Nanobody design against a globin from Sandarakinorhabdus sp.

Target globin: MTHRDALEASLELAIARNGDPQPAIYARLFALHPAMEAEFWRDTSGRIRGEMLARSFEMLPDLAAPHAPDGGQEIQGWGGAFLSTEAVTHEAYGIPRRVFADFLPIVAAVIRDSCGAGFTPAMAAAWNTVLARGLAVLAGLPMR

Starting nanobody, numbered sequentially like the target: EVQLVESGGGLVQAGGSLRLSCVASGITFSVYQIAWYRQPPGNERDWVATIPDGTTYYADSVKGRFTVSRDNAKNTLYLQMNSLEPEDTATYYCWDLWDRIWGQGTLVTVSS

Predicted complex (target, then binder):
């Protein structure tokens, strides 16, 4: 089972067992960063938050997948490029990178908890890779 | 209760070396991801290094000089720091990526 497959399986199991993870993810994010709740005030229906989470779920399996270097440099896949773009965009809106960087660990923890006893060592390994690569991508961004 | 305890910091001259340790308790270390961060004086904490599955990841500023490793039997994460520069002066922390728990930190001072 590849990291991509294990990560996708964890998302599917979490949703099957506990439904939409959006409320739990954003509740944890706002508990950690209360000032950021005001930034989401205009999203009264949760639609913008739902779209952000859906895009993240598309990114995560790609971020987990190996992207072997071709021509001697490691080439970021689509997921890494997307994460890099979103971090820069959010910082331009006044959301510090540390707040954005907390998003992935919070998602991982919510998915783990939602899977419960069904969260396997292979799923843990896939999420550890996603978290490490996410940190590396965010650390490689140009300084503001 | 999850606890992370860093040690091995101190005063060292530029060009010198230090080895930091982070001992974890209250978690299953082999499944959890612990990363090294540092906080330079007057600045925010920055990610330094992590080792999720035998693969090492480093911030560009430390690549080639620092080596992260782990010993799952001892629940310990290590950071070998070589060719230290004054810009490496910081309090070094380990961070539990899953439960978002910080250690208390260990101070590294690199003199010119």
């Amino acid at each position: 089972m590849t990291h991509r497959d294990a990560l996708e399986a964890s998302l599917e199991l979490a949703i099957a067992r506990n439904g939409d993870p959006q409320p739990a993810i954003y509740a944890r994010l706002f508990a950690l960063h209360p000032a950021m709740e005001a930034e989401f005030w205009r999203d009264t229906s949760g639609r913008i938050r739902g779209e952000m989470l859906a895009r993240s779920f598309e990114m995560l399996p790609d971020l987990a997948a190996p992207h072997a270097p071709d021509g001697g440099q490691e080439i970021q896949g689509w997921g890494g490029a997307f994460l890099s773009t979103e971090a820069v965009t959010h910082e331009a809106y006044g959301i510090p990178r540390r707040v954005f960087a907390d998003f992935l660990p919070i998602v991982a923890a919510v998915i783990r908890d939602s899977c419960g006893a069904g969260f396997t060592p292979a799923m843990a390994a896939a999420w550890n890779t996603v978290l490490a690569r996410g940190l590396a991508v965010l650390a490689g961004l140009p300084m503001r | 209760e999850v606890q992370l305890v860093e040690s091995g910091g101190g005063l060292v001259q530029a060009g010198g070396s230090l080895r930091l340790s982070c001992v974890a308790s209250g978690i299953t270390f082999s499944v959890y991801q612990i990363a090294w961060y540092r906080q330079p004086p007057g600045n925010e904490r920055d990610w330094v290094a992590t080792i999720p599955d035998g693969t090492t990841y480093y911030a560009d500023s430390v690549k080639g000089r620092f080596t992260v490793s782990r010993d799952n039997a001892k629940n310990t994460l290590y950071l070998q720091m070589n060719s230290l520069e004054p810009e490496d002066t910081a309090t070094y922390y380990c961070w539990d990526l899953w439960d978002r728990i910080w250690g208390q930190g260990t101070l590294v001072t690199v003199s010119s």

All structures and outcomes here are predictions from a structural model, plausible but untested by experiment.

Variant 1. Y57R, in the nanobody's CDR2, is predicted to bind far worse than the starting design. Y57 lies against the target's helical A132, R133 and A136 and hydrogen bonds to R133. With arginine, the model finds no reliable binding mode. Losing the flat ring and placing a positive charge beside R133 could both contribute.

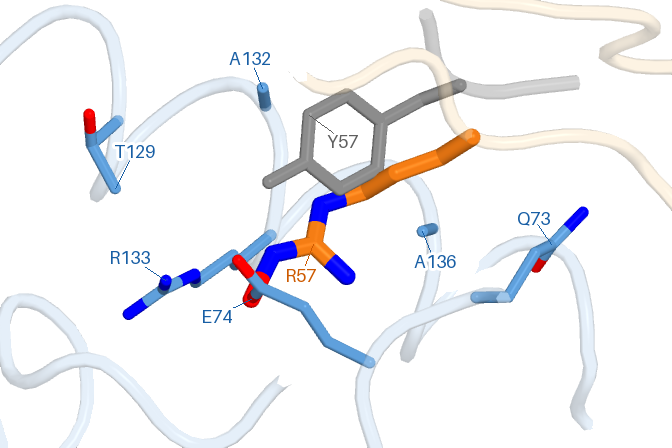
Y57R near the target's A132, R133 and A136, with the old side chain gray, the new one orange and target residues blue. Here and below, any dashes link polar atoms that lie close in one sampled model; a bond that most other predictions lack is treated as absent in the text.

Variant 2. Y57D is also strongly disfavored by the calculation, and the nanobody's placement is again uncertain. Aspartate could in principle pair with the target's R133, but it cannot cover the neighboring alanines. Since neither charge is tolerated, the ring is probably what matters.

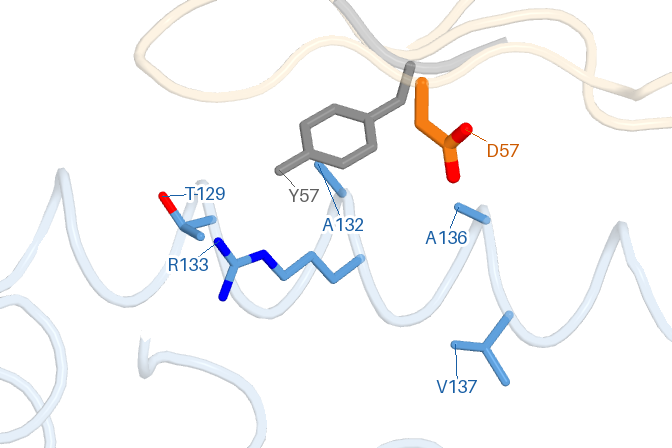
Y57D, overlaid on the earlier pose, near the target's A132, R133 and A136.

Variant 3. With V31E in CDR1 and Y57I together, computed binding goes down sharply. V31 hydrogen bonds to the target's N128 through its backbone, and Y57 covers part of the same helix. The variant has no dependable pose, and the effects of the added charge and the missing ring cannot be separated.

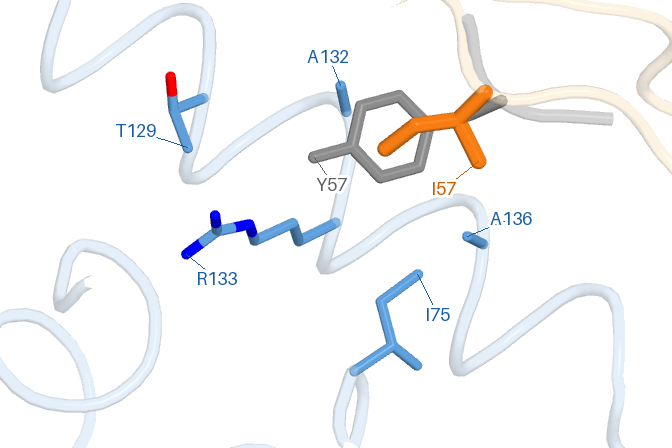
Y57I beside the target's A132, R133 and A136.

Variant 4. V31L is predicted to bind better and becomes the best design so far. Leucine keeps the backbone hydrogen bond to the target's N128 and also reaches P121 and A124, small nonpolar residues that suit a longer hydrocarbon side chain. Elsewhere, the nanobody's Q33 and P52 gain contact with the target's N128 and T129, respectively, and its R100 forms a salt bridge with D102.

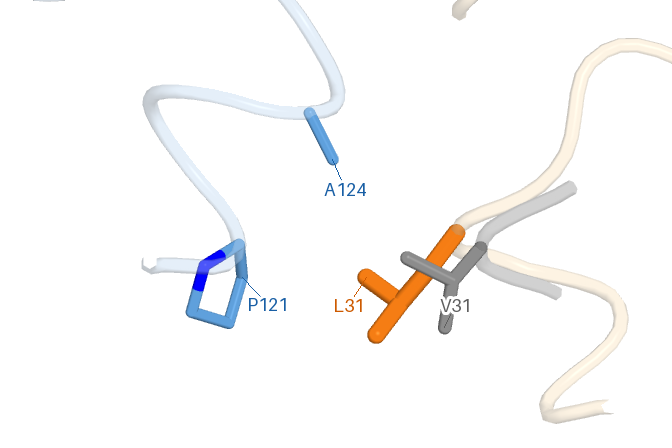
V31L next to the target's P121 and A124.

Variant 5. Combining L31P and Y57I underperforms the best design so far by a wide margin in silico, yielding no trustworthy complex. The leucine that covers the target's P121 and A124 is gone, as is the tyrosine, which now touches Q73, A132 and R133. Proline also restricts a backbone that hydrogen bonds to N128. Either substitution could be responsible.

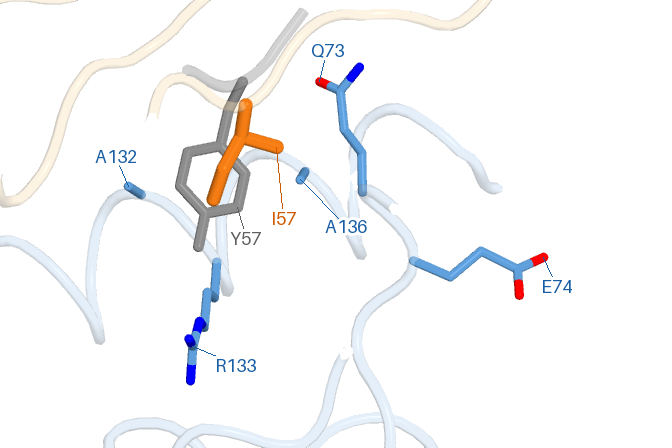
Y57I among the target's Q73, A132, R133 and A136.

Variant 6. The calculation strongly disfavors P52S in CDR2 paired with D99P in CDR3. P52 rests against the target's N128, T129 and A132, while D99 forms a salt bridge with R112. The pair removes a nonpolar ring and a negative charge, and may reshape both loops. No convincing pose remains to show which change matters more.

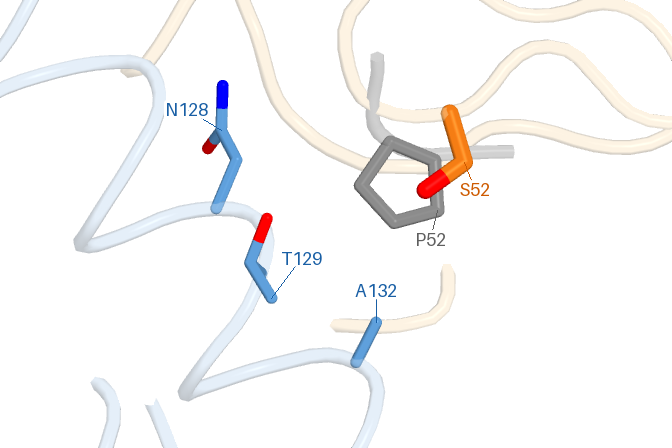
P52S beside the target's N128, T129 and A132.

Variant 7. L31R with D53Y is predicted to bind much worse. Arginine brings a charge to the target's nonpolar P121 and A124, where leucine fits well, and tyrosine adds bulk at a CDR2 position that only grazes the target's H3. The model cannot place this variant reliably, so neither explanation is established.

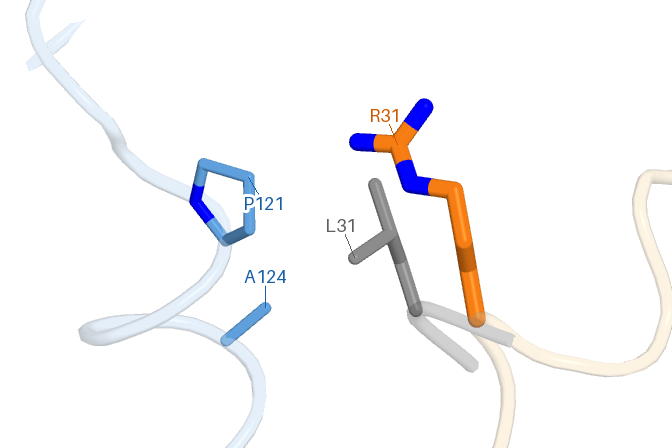
L31R near the target's P121 and A124.

Variant 8. Computed binding falls steeply with W98Q in CDR3. The tryptophan nestles among the target's A108, A109, R112, F119, W127 and L131 and hydrogen bonds to N128. Glutamine retains only A109 and L131. The nanobody shifts, losing the backbone bond from its L31 to N128 and the salt bridge from its framework E44 to the target's R98. This largely hydrophobic site appears to need a broad ring.

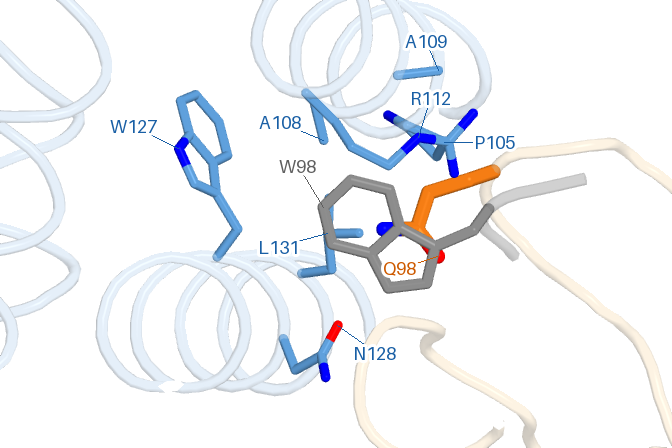
W98Q with the target's A108, A109, R112, W127, N128 and L131.

Variant 9. Y32L, in CDR1, underperforms in silico. The tyrosine only brushes the target's R112 and N128. The leucine gains a backbone hydrogen bond to N128, but the nanobody's L31 loses its own bond there and its contact with P121, and Q33 no longer presses against N128. The nanobody's Y57 and L97 gain contacts, apparently too little to compensate. Position 32 may matter mainly for how it holds its neighbors.

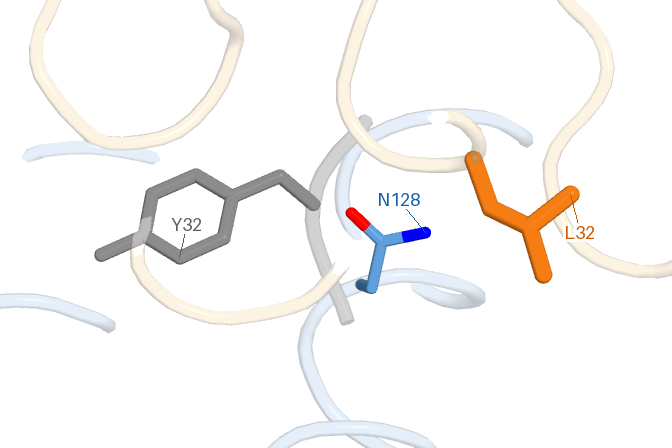
Y32L near the target's N128, with the old nanobody overlaid on the new pose.

Variant 10. P52Y is predicted to bind worse. Proline touches the target's N128, T129 and A132, whereas tyrosine keeps N128 and trades the others for A125. The nanobody's Q33, Y57 and L97 pick up contacts along the helix, while Y57 loses its hydrogen bond to R133. A large ring may be awkward this close to the helix.

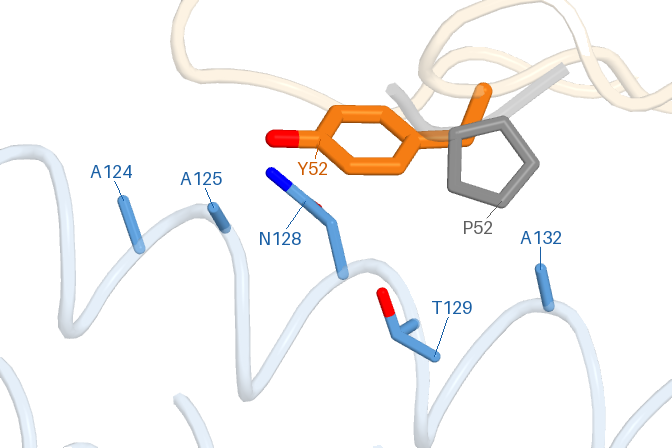
P52Y beside the target's A125, N128, T129 and A132.

Variant 11. Together, L31D and Y57F are disfavored by the calculation. Aspartate hardly reaches the target's A124 and N128, giving up leucine's nonpolar contacts and backbone bond. Phenylalanine stays against A132 and R133 and exchanges Q73 for A136, but lacks the hydrogen bond to R133. New contacts from the nanobody's D53 to H3 and L97 to L135 do not offset the losses. The cost cannot be assigned to either substitution, though the surviving pose is consistent with position 57 needing an aromatic ring.

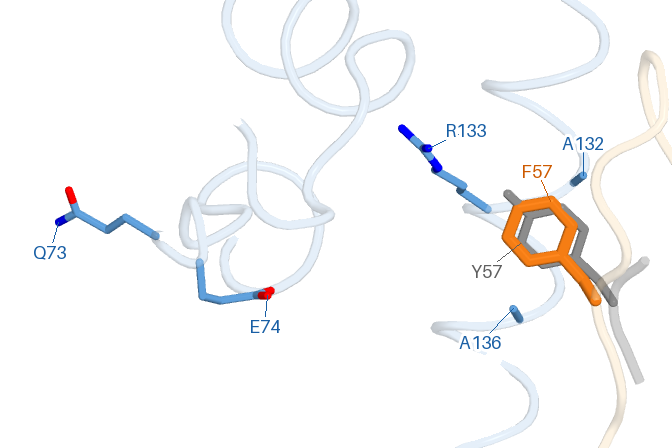
Y57F among the target's Q73, A132, R133 and A136.

Variant 12. D99G sends computed binding down sharply and leaves no well-defined complex. Glycine removes the salt bridge to the target's R112 and may loosen CDR3 right beside the nanobody's W98. Losing D99 could therefore also explain variant 6.

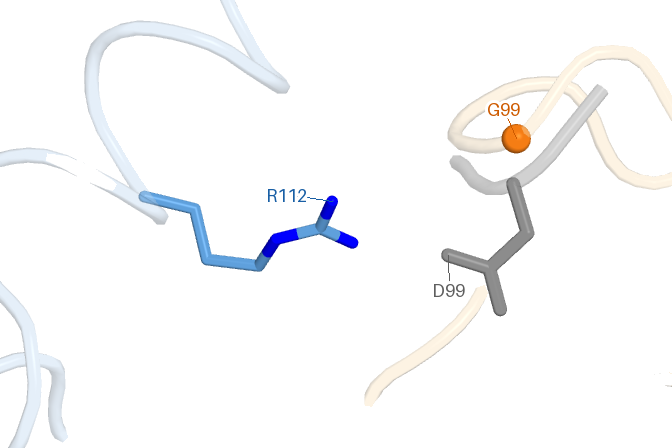
D99G opposite the target's R112.

Variant 13. W98N is predicted to bind far worse, with no credible pose. Asparagine can form hydrogen bonds but is too small and polar to replace tryptophan against the target's A108, F119, W127 and L131. As with glutamine, the missing ring surface is the likely cause.

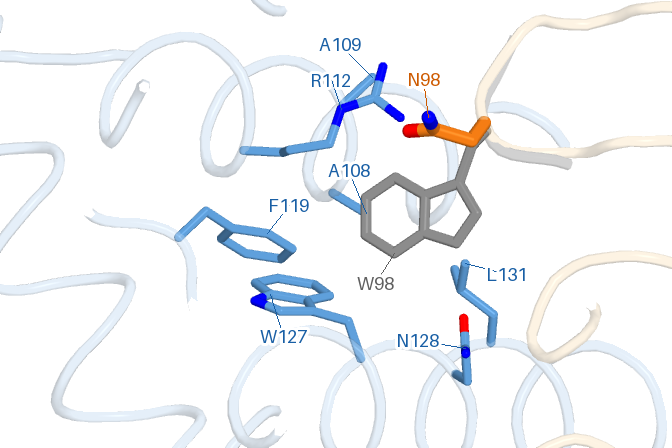
W98N, overlaid on the earlier pose, amid the target's A108, R112, F119, W127 and L131.

Variant 14. L31I underperforms the best design so far in silico. Isoleucine preserves the backbone hydrogen bond to the target's N128 but loses P121 and A124. Like valine, it branches close to the backbone, which suggests that leucine's advantage comes from shape as well as hydrophobicity.

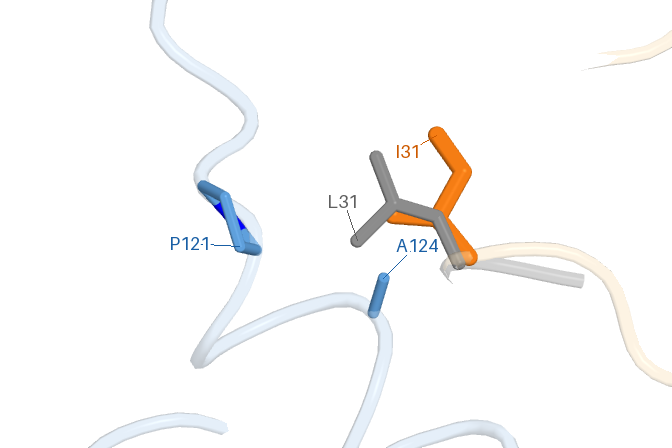
L31I next to the target's P121 and A124.

Variant 15. T55S with Y57S is heavily disfavored by the calculation, and the pose is unresolved. The nanobody's T55 has no consistent contact with the target, whereas Y57 touches Q73, A132 and R133. Serine keeps a hydroxyl at 57 without tyrosine's ring or reach. That is the likelier cause, although T55S is not tested alone.

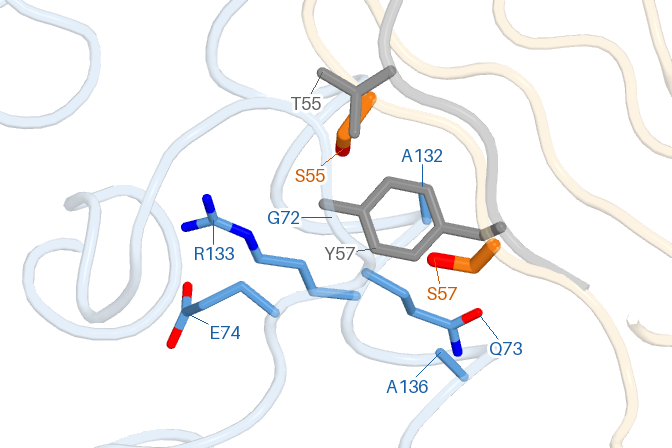
Y57S and T55S, overlaid on the earlier pose, near the target's Q73, A132, R133 and A136.

Variant 16. With Y32H and R100M, computed binding goes up, and both are carried forward. Histidine, like tyrosine, only skims the target's R112 and N128. In CDR3, methionine gives up arginine's salt bridge but lies against the target's L32, D102 and I106, a partly nonpolar surface suited to a flexible, uncharged chain. The nanobody's L97 gains contact with L135, while P52 loses T129. The contact changes point toward M100, but neither substitution is isolated.

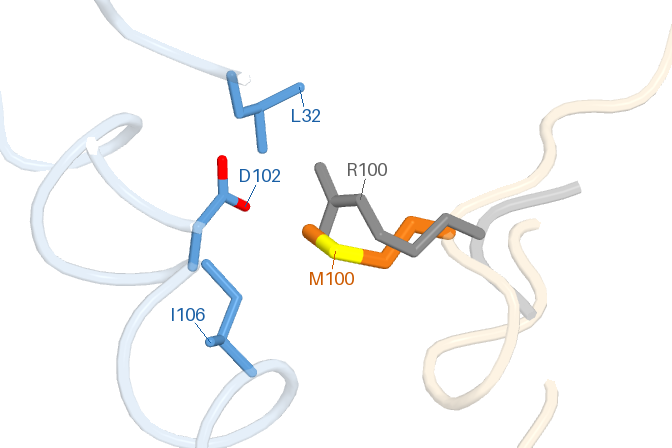
R100M beside the target's L32, D102 and I106.

Variant 17. Q33L, in CDR1, outperforms in silico and gives a new best design so far. Glutamine touches the target's N128 and L131, with a backbone hydrogen bond to N128. Leucine loses that bond but keeps both contacts and adds A132, and the nanobody's P52 regains T129. Nonpolar coverage of this helix seems to outweigh the lost bond.

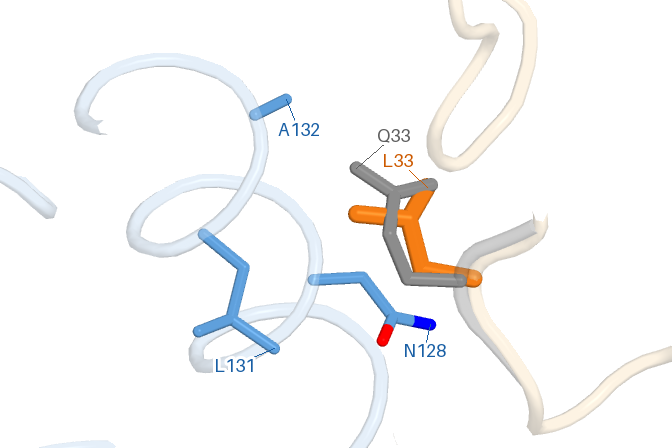
Q33L against the target's N128, L131 and A132.

Variant 18. P52A leaves computed binding about unchanged and is not carried forward. Alanine keeps proline's contact with the target's N128 but not with T129 or A132. The nanobody's Y57 also loses Q73 and its hydrogen bond to R133. The contacts do not explain why this costs so little, but that bond appears dispensable here.

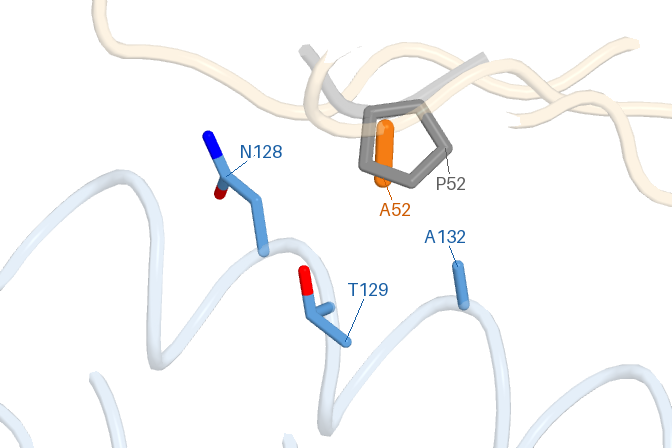
P52A near the target's N128, T129 and A132.

The best design overall is variant 17, carrying V31L, Y32H, Q33L and R100M. It is predicted to bind far better than the starting design, with a confidently modelled interface.

Final sequence: EVQLVESGGGLVQAGGSLRLSCVASGITFSLHLIAWYRQPPGNERDWVATIPDGTTYYADSVKGRFTVSRDNAKNTLYLQMNSLEPEDTATYYCWDLWDMIWGQGTLVTVSS

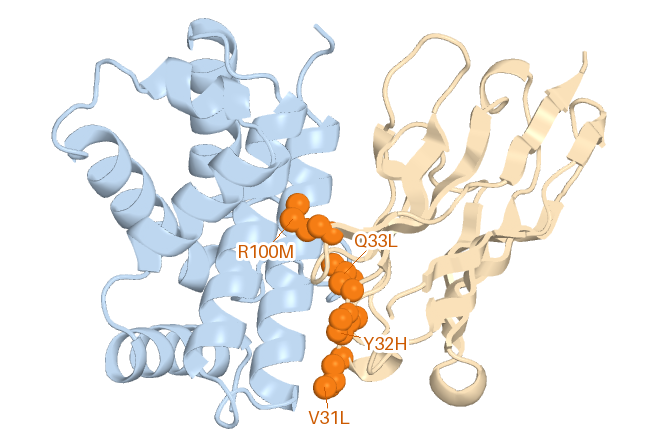
The final complex, with the target pale blue, the nanobody pale orange and the substituted side chains as orange spheres.

The predictions favor broad nonpolar coverage of the target's helix from P121 to A139 and the surface beside it. On the nanobody, they favor tryptophan at 98, set among the target's A108, R112, F119, W127 and L131, and aspartate at 99, within reach of R112. Position 57 appears to need an aromatic ring over A132 and R133, preferably tyrosine. Leucine suits both 31, where it reaches P121 and A124, and 33, where it covers L131 and A132. Methionine at 100 fits against the target's L32, D102, P105 and I106, though its benefit is seen only together with histidine at 32. Position 52 does best with a compact proline or alanine. The nanobody's W47, T50 and L97 also line the helix, and its Y58 backbone bonds to Q73, but none of these is varied.

The calculations argue against small polar residues at 98, glycine at 99, nonaromatic residues at 57, branching near the backbone at 31, leucine at 32 and a bulky ring at 52. Charged residues and proline at 31 are also suspect, although each appears only alongside another substitution.